# Substitutions in a minibinder against a Leuconostoc CHY-type domain

A leucine on one of the target's helices was a meeting point for side chains from the first and third helices of the starting design, an 86-residue minibinder. The target was a CHY-type domain-containing protein from Leuconostoc, possibly a single domain of it. All structures and effects on binding were computed, not measured.

Target sequence: MTKILGIAVDASGRCQHWHQDFDIIANQCELCQEYFACYLCHDSLRRHAFQPATLTAKSVRCGNCGFEMTGTIYLKSTNCPQCQHAFNPKCHLHQA

Starting binder sequence: GGLNEEEFTEEELRLRKRLWAAFERVAEIDLSTKEGLRRAMKEYEELMEFYEENFGELEPQEEKIIHWAMMHMHFLERKLEELESS

Backbone model:
């Protein structure tokens, strides 16, 4: 069972950097091939910088159900294609 | 899912296309060089500014694109620091 890594990560992959009910996905580091709740978590736990995958690589995992998808699919989806849990439903940059 | 009855307007579609095109341009940049890393960083910075200027017309779905860009910018900054301090 591939685990989503990070600092203070809950069962759905939410880490201490983004604790709100948003961004329930994990991203795979291309260098170490592990899934992290966010790039800040990765860099706290590894010496190398988080290396993002290309948009066509299957590098995103839904934190709710474990479905793996490409960055392209993730970015064009509002909900996980498998479990329908919403991705990032609020604007976190502007506290809407 | 099955919640697509609230389609993007033509303006929103145009703005989203510009965000996506910027992403695709960065994918073509050779990141093994300082010049490539700096160019990619600039492209992401311009994308962030574009999003901020058009926030009211770009919906939360476009925020995922910005978070993805922030992830790449973080990596680019780390790589530039490594190369410039060597």
């Amino acid at each position: 069972m591939t685990k989503i890594l990070g600092i203070a990560v809950d069962a759905s992959g939410r880490c201490q950097h983004w604790h709100q009910d948003f961004d329930i996905i994990a991203n795979q580091c291309e260098l170490c091939q592990e899934y992290f709740a966010c790039y800040l978590c990765h860099d706290s736990l590894r010496r190398h910088a988080f290396q993002p995958a290309t948009l066509t690589a299957k590098s995103v995992r839904c934190g709710n159900c474990g479905f793996e998808m490409t960055g392209t699919i993730y970015l064009k989806s509002t909900n996980c294609p498998q479990c329908q849990h919403a991705f990032n439903p609020k604007c976190h940059l502007h506290q809407a | 899912g099955g919640l697509n009855e609230e389609e993007f307007t033509e303006e929103e579609l145009r703005l989203r296309k510009r965000l996506w095109a910027a992403f695709e341009r960065v994918a073509e940049i050779d990141l093994s060089t300082k010049e490539g890393l700096r160019r990619a960083m600039k492209e992401y910075e311009e994308l962030m500014e574009f999003y901020e200027e058009n926030f009211g017309e770009l919906e939360p779905q476009e925020e995922k694109i910005i978070h993805w860009a922030m992830m790449h910018m973080h990596f680019l900054e780390r790589k530039l620091e490594e190369l410039e301090s060597s």

That leucine, target Leu75, lay in a nonpolar patch with Leu55 and Val60. Binder helix 3 crossed the patch and continued past target Tyr39 and Pro52 to Asp43. A script chose the substitutions, and each mutant was built on and compared with the best design so far, called the baseline.

1. The first mutant combined F55V, E63L and M71V. Binder Phe55, in a loop, had touched target His94. In helix 3, Glu63 had grazed target Lys90, and Met71 had nestled among target Asn27, Tyr39, Phe50 and Pro52. Compared with the starting design, these substitutions produced far looser predicted binding. No reliable binding mode emerged. A short, branched valine probably could not reach as far as methionine, though the other changes may have contributed.

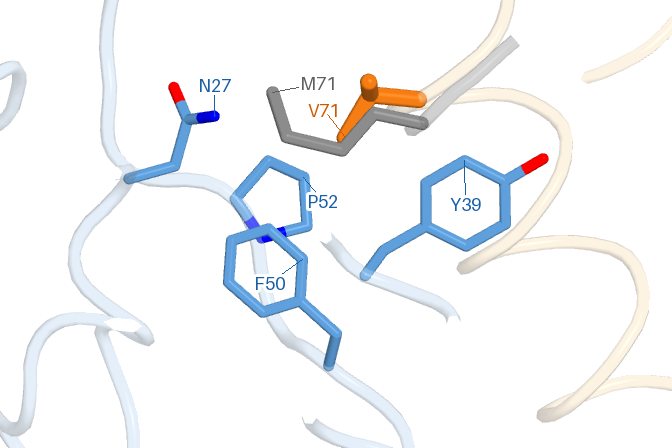
M71V near target Asn27, Tyr39, Phe50 and Pro52, with the old side chain gray, the new one orange and target residues blue. These views use one predicted model apiece and draw its polar contacts as dashes; the text goes by what most predictions agree on, which may be fewer bonds.

2. H67Y, W68F and F75L all fell in helix 3. His67 had brushed target Phe22, Trp68 had rested against target Leu55, Val60, Gly71, Tyr74 and Leu75, and Phe75 had covered target Gln51 and Pro52. This binder was predicted to bind much more weakly than the baseline and could not be placed with confidence. Shrinking two aromatic side chains at once may have left too little surface in contact.

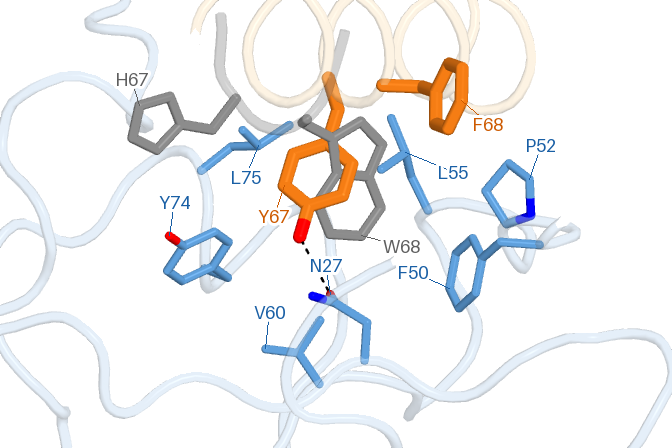
W68F and H67Y, with target residues including Leu55, Val60, Tyr74 and Leu75.

3. I66V, H72W and F75Y were also in helix 3. Ile66 had made no lasting contact, while His72 had touched target Pro52 and Phe75 had touched target Gln51 and Pro52. Given these substitutions, the model expected improved binding, and all three entered the baseline. Trp72 and Tyr75 kept their predecessors' partners, and Val66 stayed off the target. Aromatic faces stack well on proline, so a broader ring may have covered Pro52 better, but no substitution was tested alone.

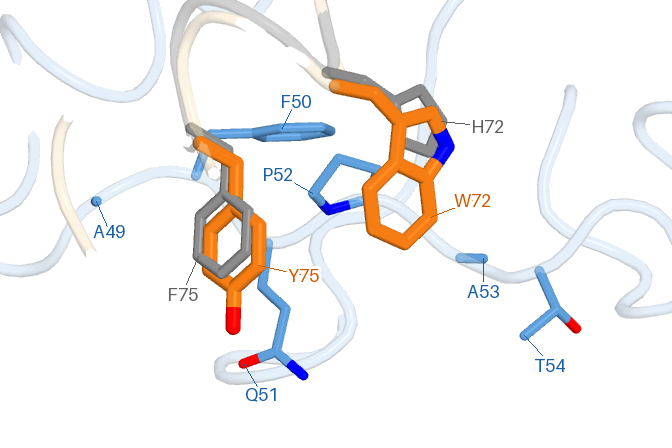
F75Y and H72W beside the target loop from Ala49 to Thr54.

4. H67Q and R78F altered the middle and far end of helix 3. In the new baseline, His67 had leaned on target Trp18 and Leu93, while Arg78 had touched target Ala49 and formed a salt bridge with Asp43. The pair produced looser predicted binding. Gln67 only skimmed Trp18, and Phe78 kept Ala49 but could not pair with the aspartate. The binder shifted, bringing Trp72 onto target Ala53 and Gln61 off target Thr78. The lost charge pair was a plausible cause.

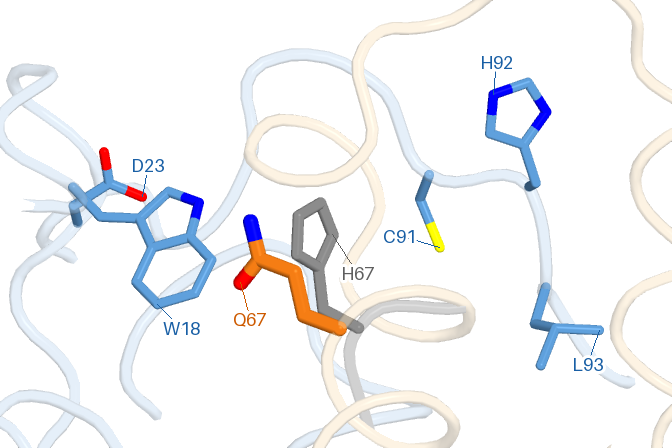
H67Q with target Trp18, Asp23, Cys91, His92 and Leu93.

5. G2Y changed a loop glycine with no regular target contact, and H74V changed a helix 3 histidine that had lain against target Tyr39 and hydrogen-bonded to Asp43. This mutant was computed to bind more weakly than the baseline. Val74 retained Tyr39 but had no polar group for Asp43, and binder His67 left target Trp18. Tyr2 reached target Lys76, and the neighboring binder backbone hydrogen-bonded to Lys76 and Thr78. These gains at a probably flexible terminus apparently did not offset the losses.

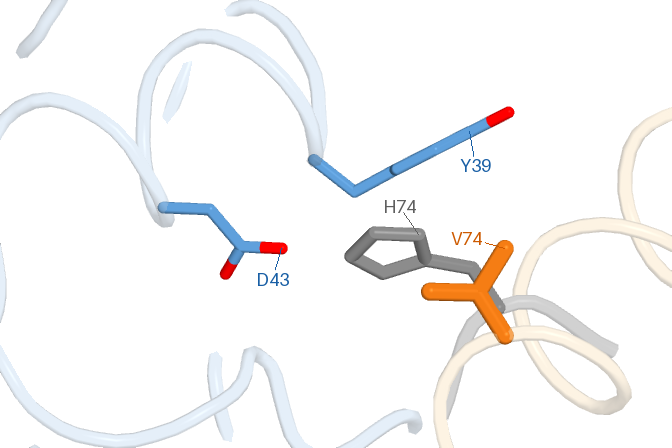
H74V with target Tyr39 and Asp43.

6. W68S, M71Y and H74F replaced successive turns of helix 3. Trp68 had occupied the target's Leu55 and Leu75 patch, Met71 had sat by target Tyr39 and Phe50, and His74 had bonded to target Asp43. The model expected greatly diminished binding and found no dependable arrangement of the complex. Serine removed a large nonpolar surface, tyrosine put a rigid ring in place of a flexible chain, and phenylalanine could not hydrogen-bond to the aspartate. Any of these could have been responsible.

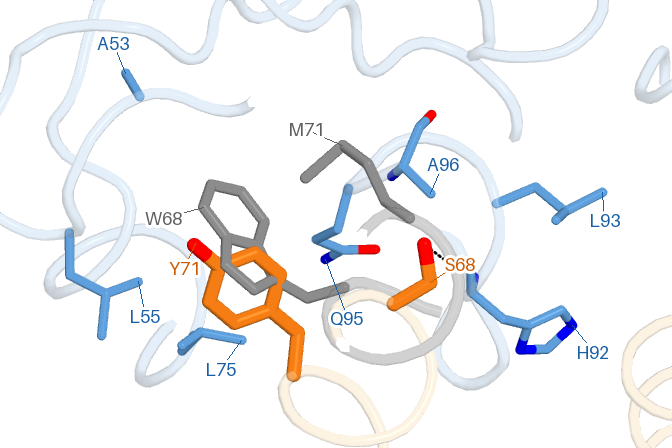
W68S and M71Y, with target residues including Ala53, Leu55 and Leu75.

7. Q61N and E63I lay near the start of helix 3. Gln61 had touched target Thr78 and hydrogen-bonded to the backbone of Ser77, while Glu63 had grazed target Lys90 and Cys91. Predicted binding was about equivalent, and the baseline was kept. The shorter Asn61 held Thr78 without the hydrogen bond, and Ile63 met target Asp21. Binder Lys64 gained a salt bridge to target Asp23, while His67 lost target Trp18, so gains and losses may have cancelled.

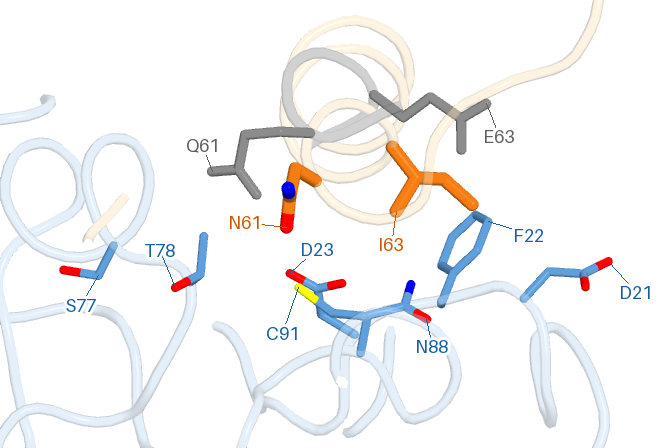
Q61N and E63I, with target residues including Asp21, Asp23, Ser77 and Thr78.

8. W20T and Y75D affected both contacting helices. Trp20, in helix 1, had spread over target Thr72, Leu75 and Lys76, and Tyr75 had covered target Gln51 and Pro52. This binder was predicted to bind far more weakly than the baseline, with no trustworthy placement. Both sites lost a large ring, and burying a charged aspartate against proline would probably be costly.

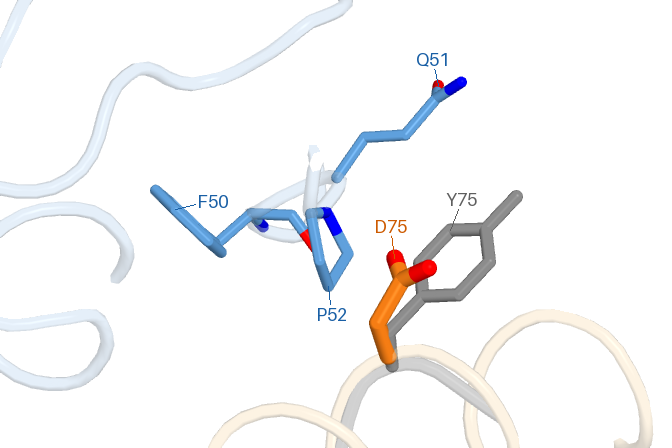
Y75D beside target Phe50, Gln51 and Pro52, with the mutant superimposed on the earlier design's pose.

9. Q61R, M70D and H74K introduced charges along helix 3. Gln61 had engaged target Ser77 and Thr78, Met70 had brushed target Tyr39, and His74 had contacted target Tyr39 and Asp43. The model expected diminished binding. Arg61 only grazed Thr78, while Asp70 hydrogen-bonded to Tyr39 and touched target Leu93. Lys74 stayed on Tyr39 but, despite its positive charge, made no bond to Asp43. Binder Lys64 also lost its hydrogen bond to the backbone of target Tyr74. As in mutant 5, the result suggested that the histidine's geometry suited Asp43, although other changes accompanied it both times.

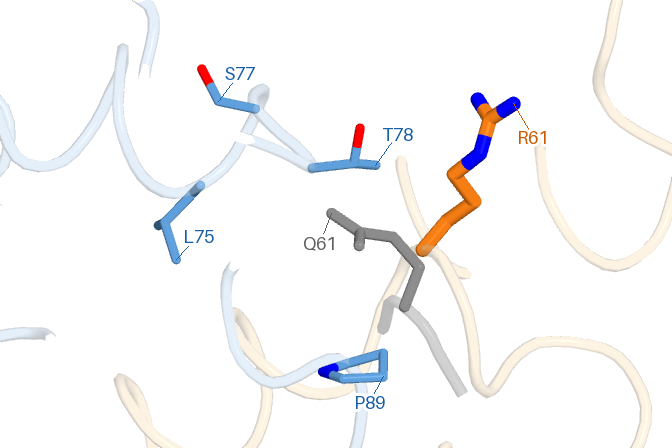
Q61R with target Leu75, Ser77, Thr78 and Pro89.

10. M71F and Y75L changed neighboring turns of helix 3. Met71 had contacted target Asn27, Tyr39, Phe50 and Pro52, and Tyr75 had contacted target Gln51 and Pro52. The pair produced much looser predicted binding, and the complex could not be modelled reliably. Valine, tyrosine and phenylalanine at binder position 71 had now all appeared in such mutants, hinting at a need for a long, flexible side chain. However, leucine at position 75 had also been present in mutant 2 and could have been the cause here.

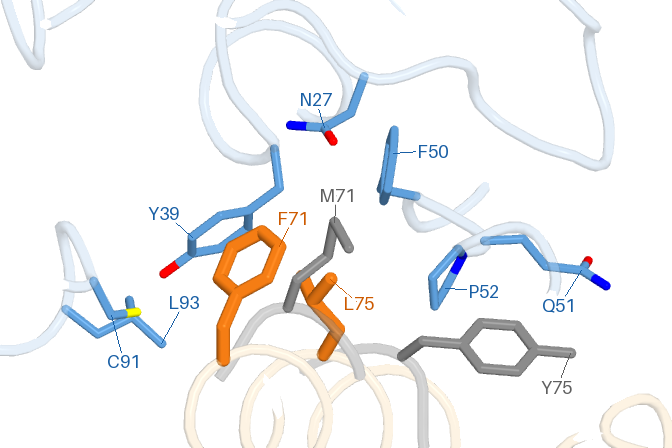
M71F and Y75L, with target residues including Tyr39, Phe50, Gln51 and Pro52.

11. E5H changed a loop residue with no stable contact, and K64L changed a helix 3 lysine. Lys64 had lain along target Tyr74 and Leu75 and hydrogen-bonded to the backbone of Tyr74 and Ser77. This mutant was computed to bind more weakly than the baseline. His5 reached target Cys91, while Leu64 touched target Tyr74 and Phe87 but gave up Leu75 and the hydrogen bonds. The new nonpolar contacts may not have made up for both losses.

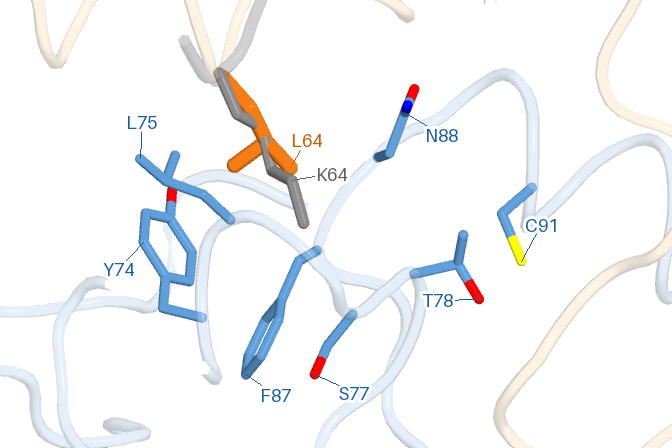
K64L, with target residues including Tyr74, Leu75, Ser77 and Phe87.

12. K64I and H67Q were paired in helix 3. Lys64 had bonded to the target backbone beside Leu75, and His67 had rested on target Trp18 and Leu93. The model expected essentially unaltered binding, and the baseline stood. Ile64 made no hydrogen bonds but contacted target Tyr74, Leu75, Phe87 and Asn88, so broader packing may have compensated where leucine's had not. Gln67 lightly touched target Trp18 and Asp23. Its tolerance here pointed toward R78F as the main liability in mutant 4.

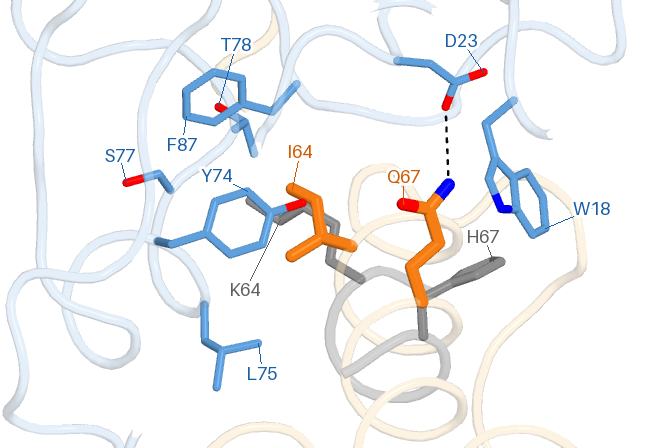
K64I and H67Q, with target residues including Trp18, Tyr74, Leu75 and Phe87.

13. F8W lay in the loop before helix 1, and R16M in that helix. Neither old residue had held a steady contact in the baseline, although Arg16 had bonded to the backbone of target Leu75 in the starting design. The pair produced tighter predicted binding and was carried forward. Trp8 settled on target Leu75 and Lys76, and Met16 also met Leu75. Binder Leu19 gained target Leu55 and Phe23 gained Thr56, while Trp20, Trp68 and Met71 lost target Leu75, Tyr74 and Pro52, respectively. Added nonpolar cover around Leu75 was a likely explanation, though neither substitution could be credited alone.

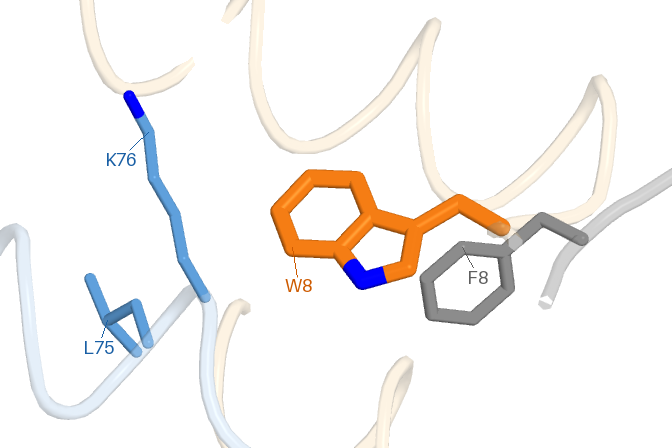
F8W with target Leu75 and Lys76, the old binder being superimposed on the new pose.

14. Q61E and K64P returned to the start of helix 3. Gln61 had touched target Thr78 and bonded to the backbone of Leu75. Lys64 had packed against target Tyr74 and Leu75, made its backbone hydrogen bonds and paired with target Asp23. This binder was predicted to bind far more weakly than the baseline. It moved on the target, leaving Glu61 against Trp18 and Pro64 against Tyr74 and Asn88. Binder Trp8 lost target Lys76, and Met16 lost Leu75. Proline could supply none of the lysine's polar bonds and may have distorted the helix.

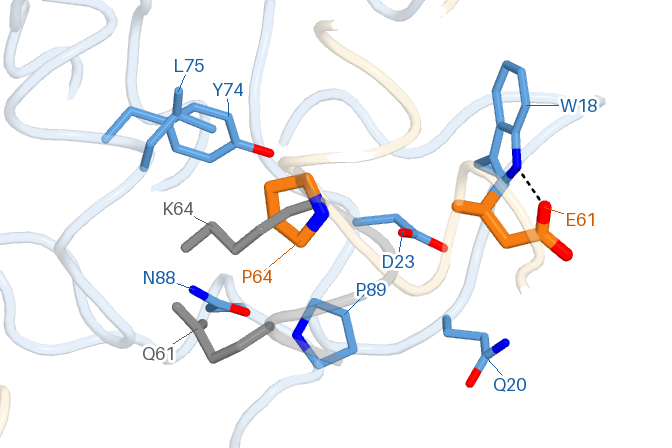
K64P and Q61E, with target residues including Trp18, Asp23, Tyr74 and Asn88.

15. E49R in helix 2 and S85A at the end of helix 3 replaced residues with no persistent target contact. The model expected about the same binding, and neither was kept. The new side chains also stayed clear of the target, which probably explained why even a charge reversal mattered little.

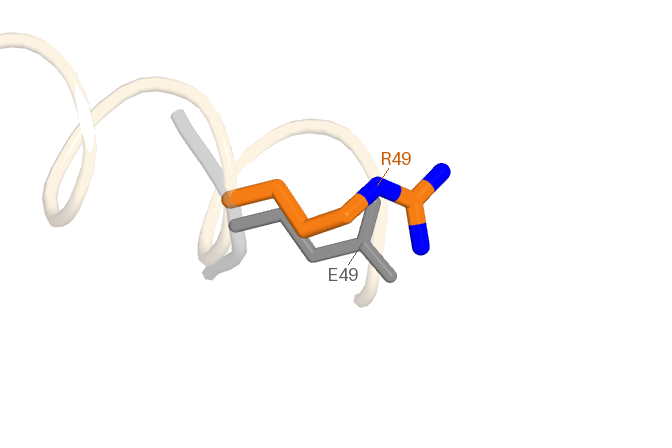
E49R, with no target residue near enough to be drawn.

16. E6K changed a loop residue without a regular partner, and K64P again removed the lysine that had bonded to target Asp23, Tyr74 and Ser77. The pair produced far looser predicted binding. Lys6 found no partner, Pro64 touched target Tyr74, Leu75 and Asn88 without polar bonds, and the binder again shifted. Proline was the likely culprit, since it was common to mutants 14 and 16. Isoleucine had been tolerated here, so backbone distortion may have mattered as well as the lost bonds.

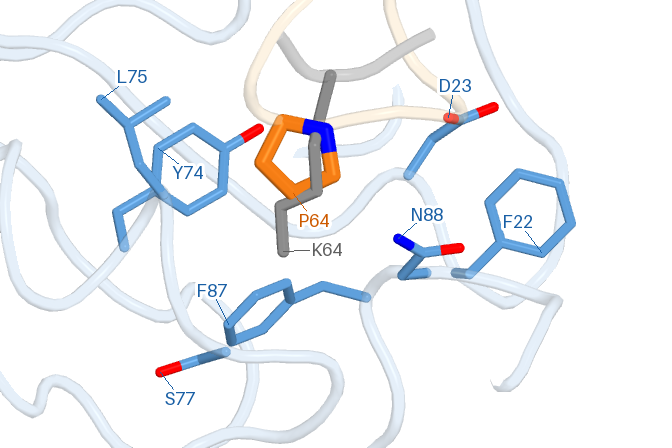
K64P, with target residues including Asp23, Tyr74, Leu75 and Asn88.

The best design was mutant 13, which carried F8W, R16M, I66V, H72W and F75Y. Its interface was modelled with confidence, and its predicted binding was far better than that of the starting design.

Final binder sequence: GGLNEEEWTEEELRLMKRLWAAFERVAEIDLSTKEGLRRAMKEYEELMEFYEENFGELEPQEEKIVHWAMMWMHYLERKLEELESS

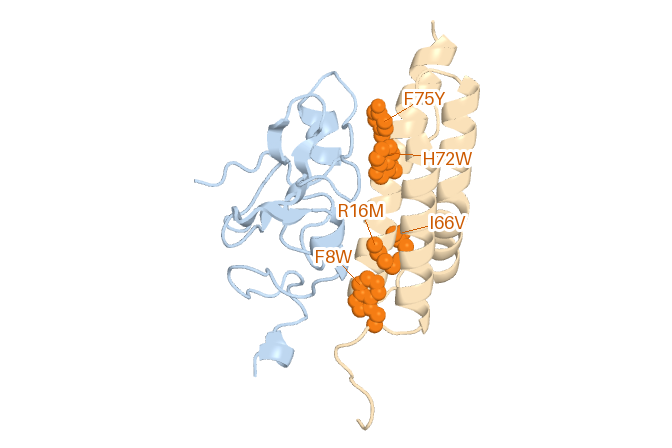
The final complex, with the target pale blue, the binder pale orange and side chains that differ from the start as orange spheres.

The predictions favored large nonpolar side chains over target Leu55 and Leu75, supplied by binder Trp68, Trp20, Trp8 and Met16 with support from Leu19 and Phe23. They also favored a flexible Met71 against target Asn27, Tyr39 and Phe50, and aromatic rings at binder positions 72 and 75 over target Pro52. In the final complex, Trp72 additionally hydrogen-bonded to the backbone of target Ala53.

At the polar edges, the model preferred binder His74 and Arg78 as partners for target Asp43. Lys64 suited target Asp23 and the backbone of Tyr74 and Ser77, although a well-packed isoleucine was tolerated. The changes to avoid were proline at binder position 64, smaller side chains at 20, 68 or 75, branched or aromatic replacements at 71, and loss of either Asp43 partner. Every substitution was tested in combination, so these preferences at single positions remained inferences.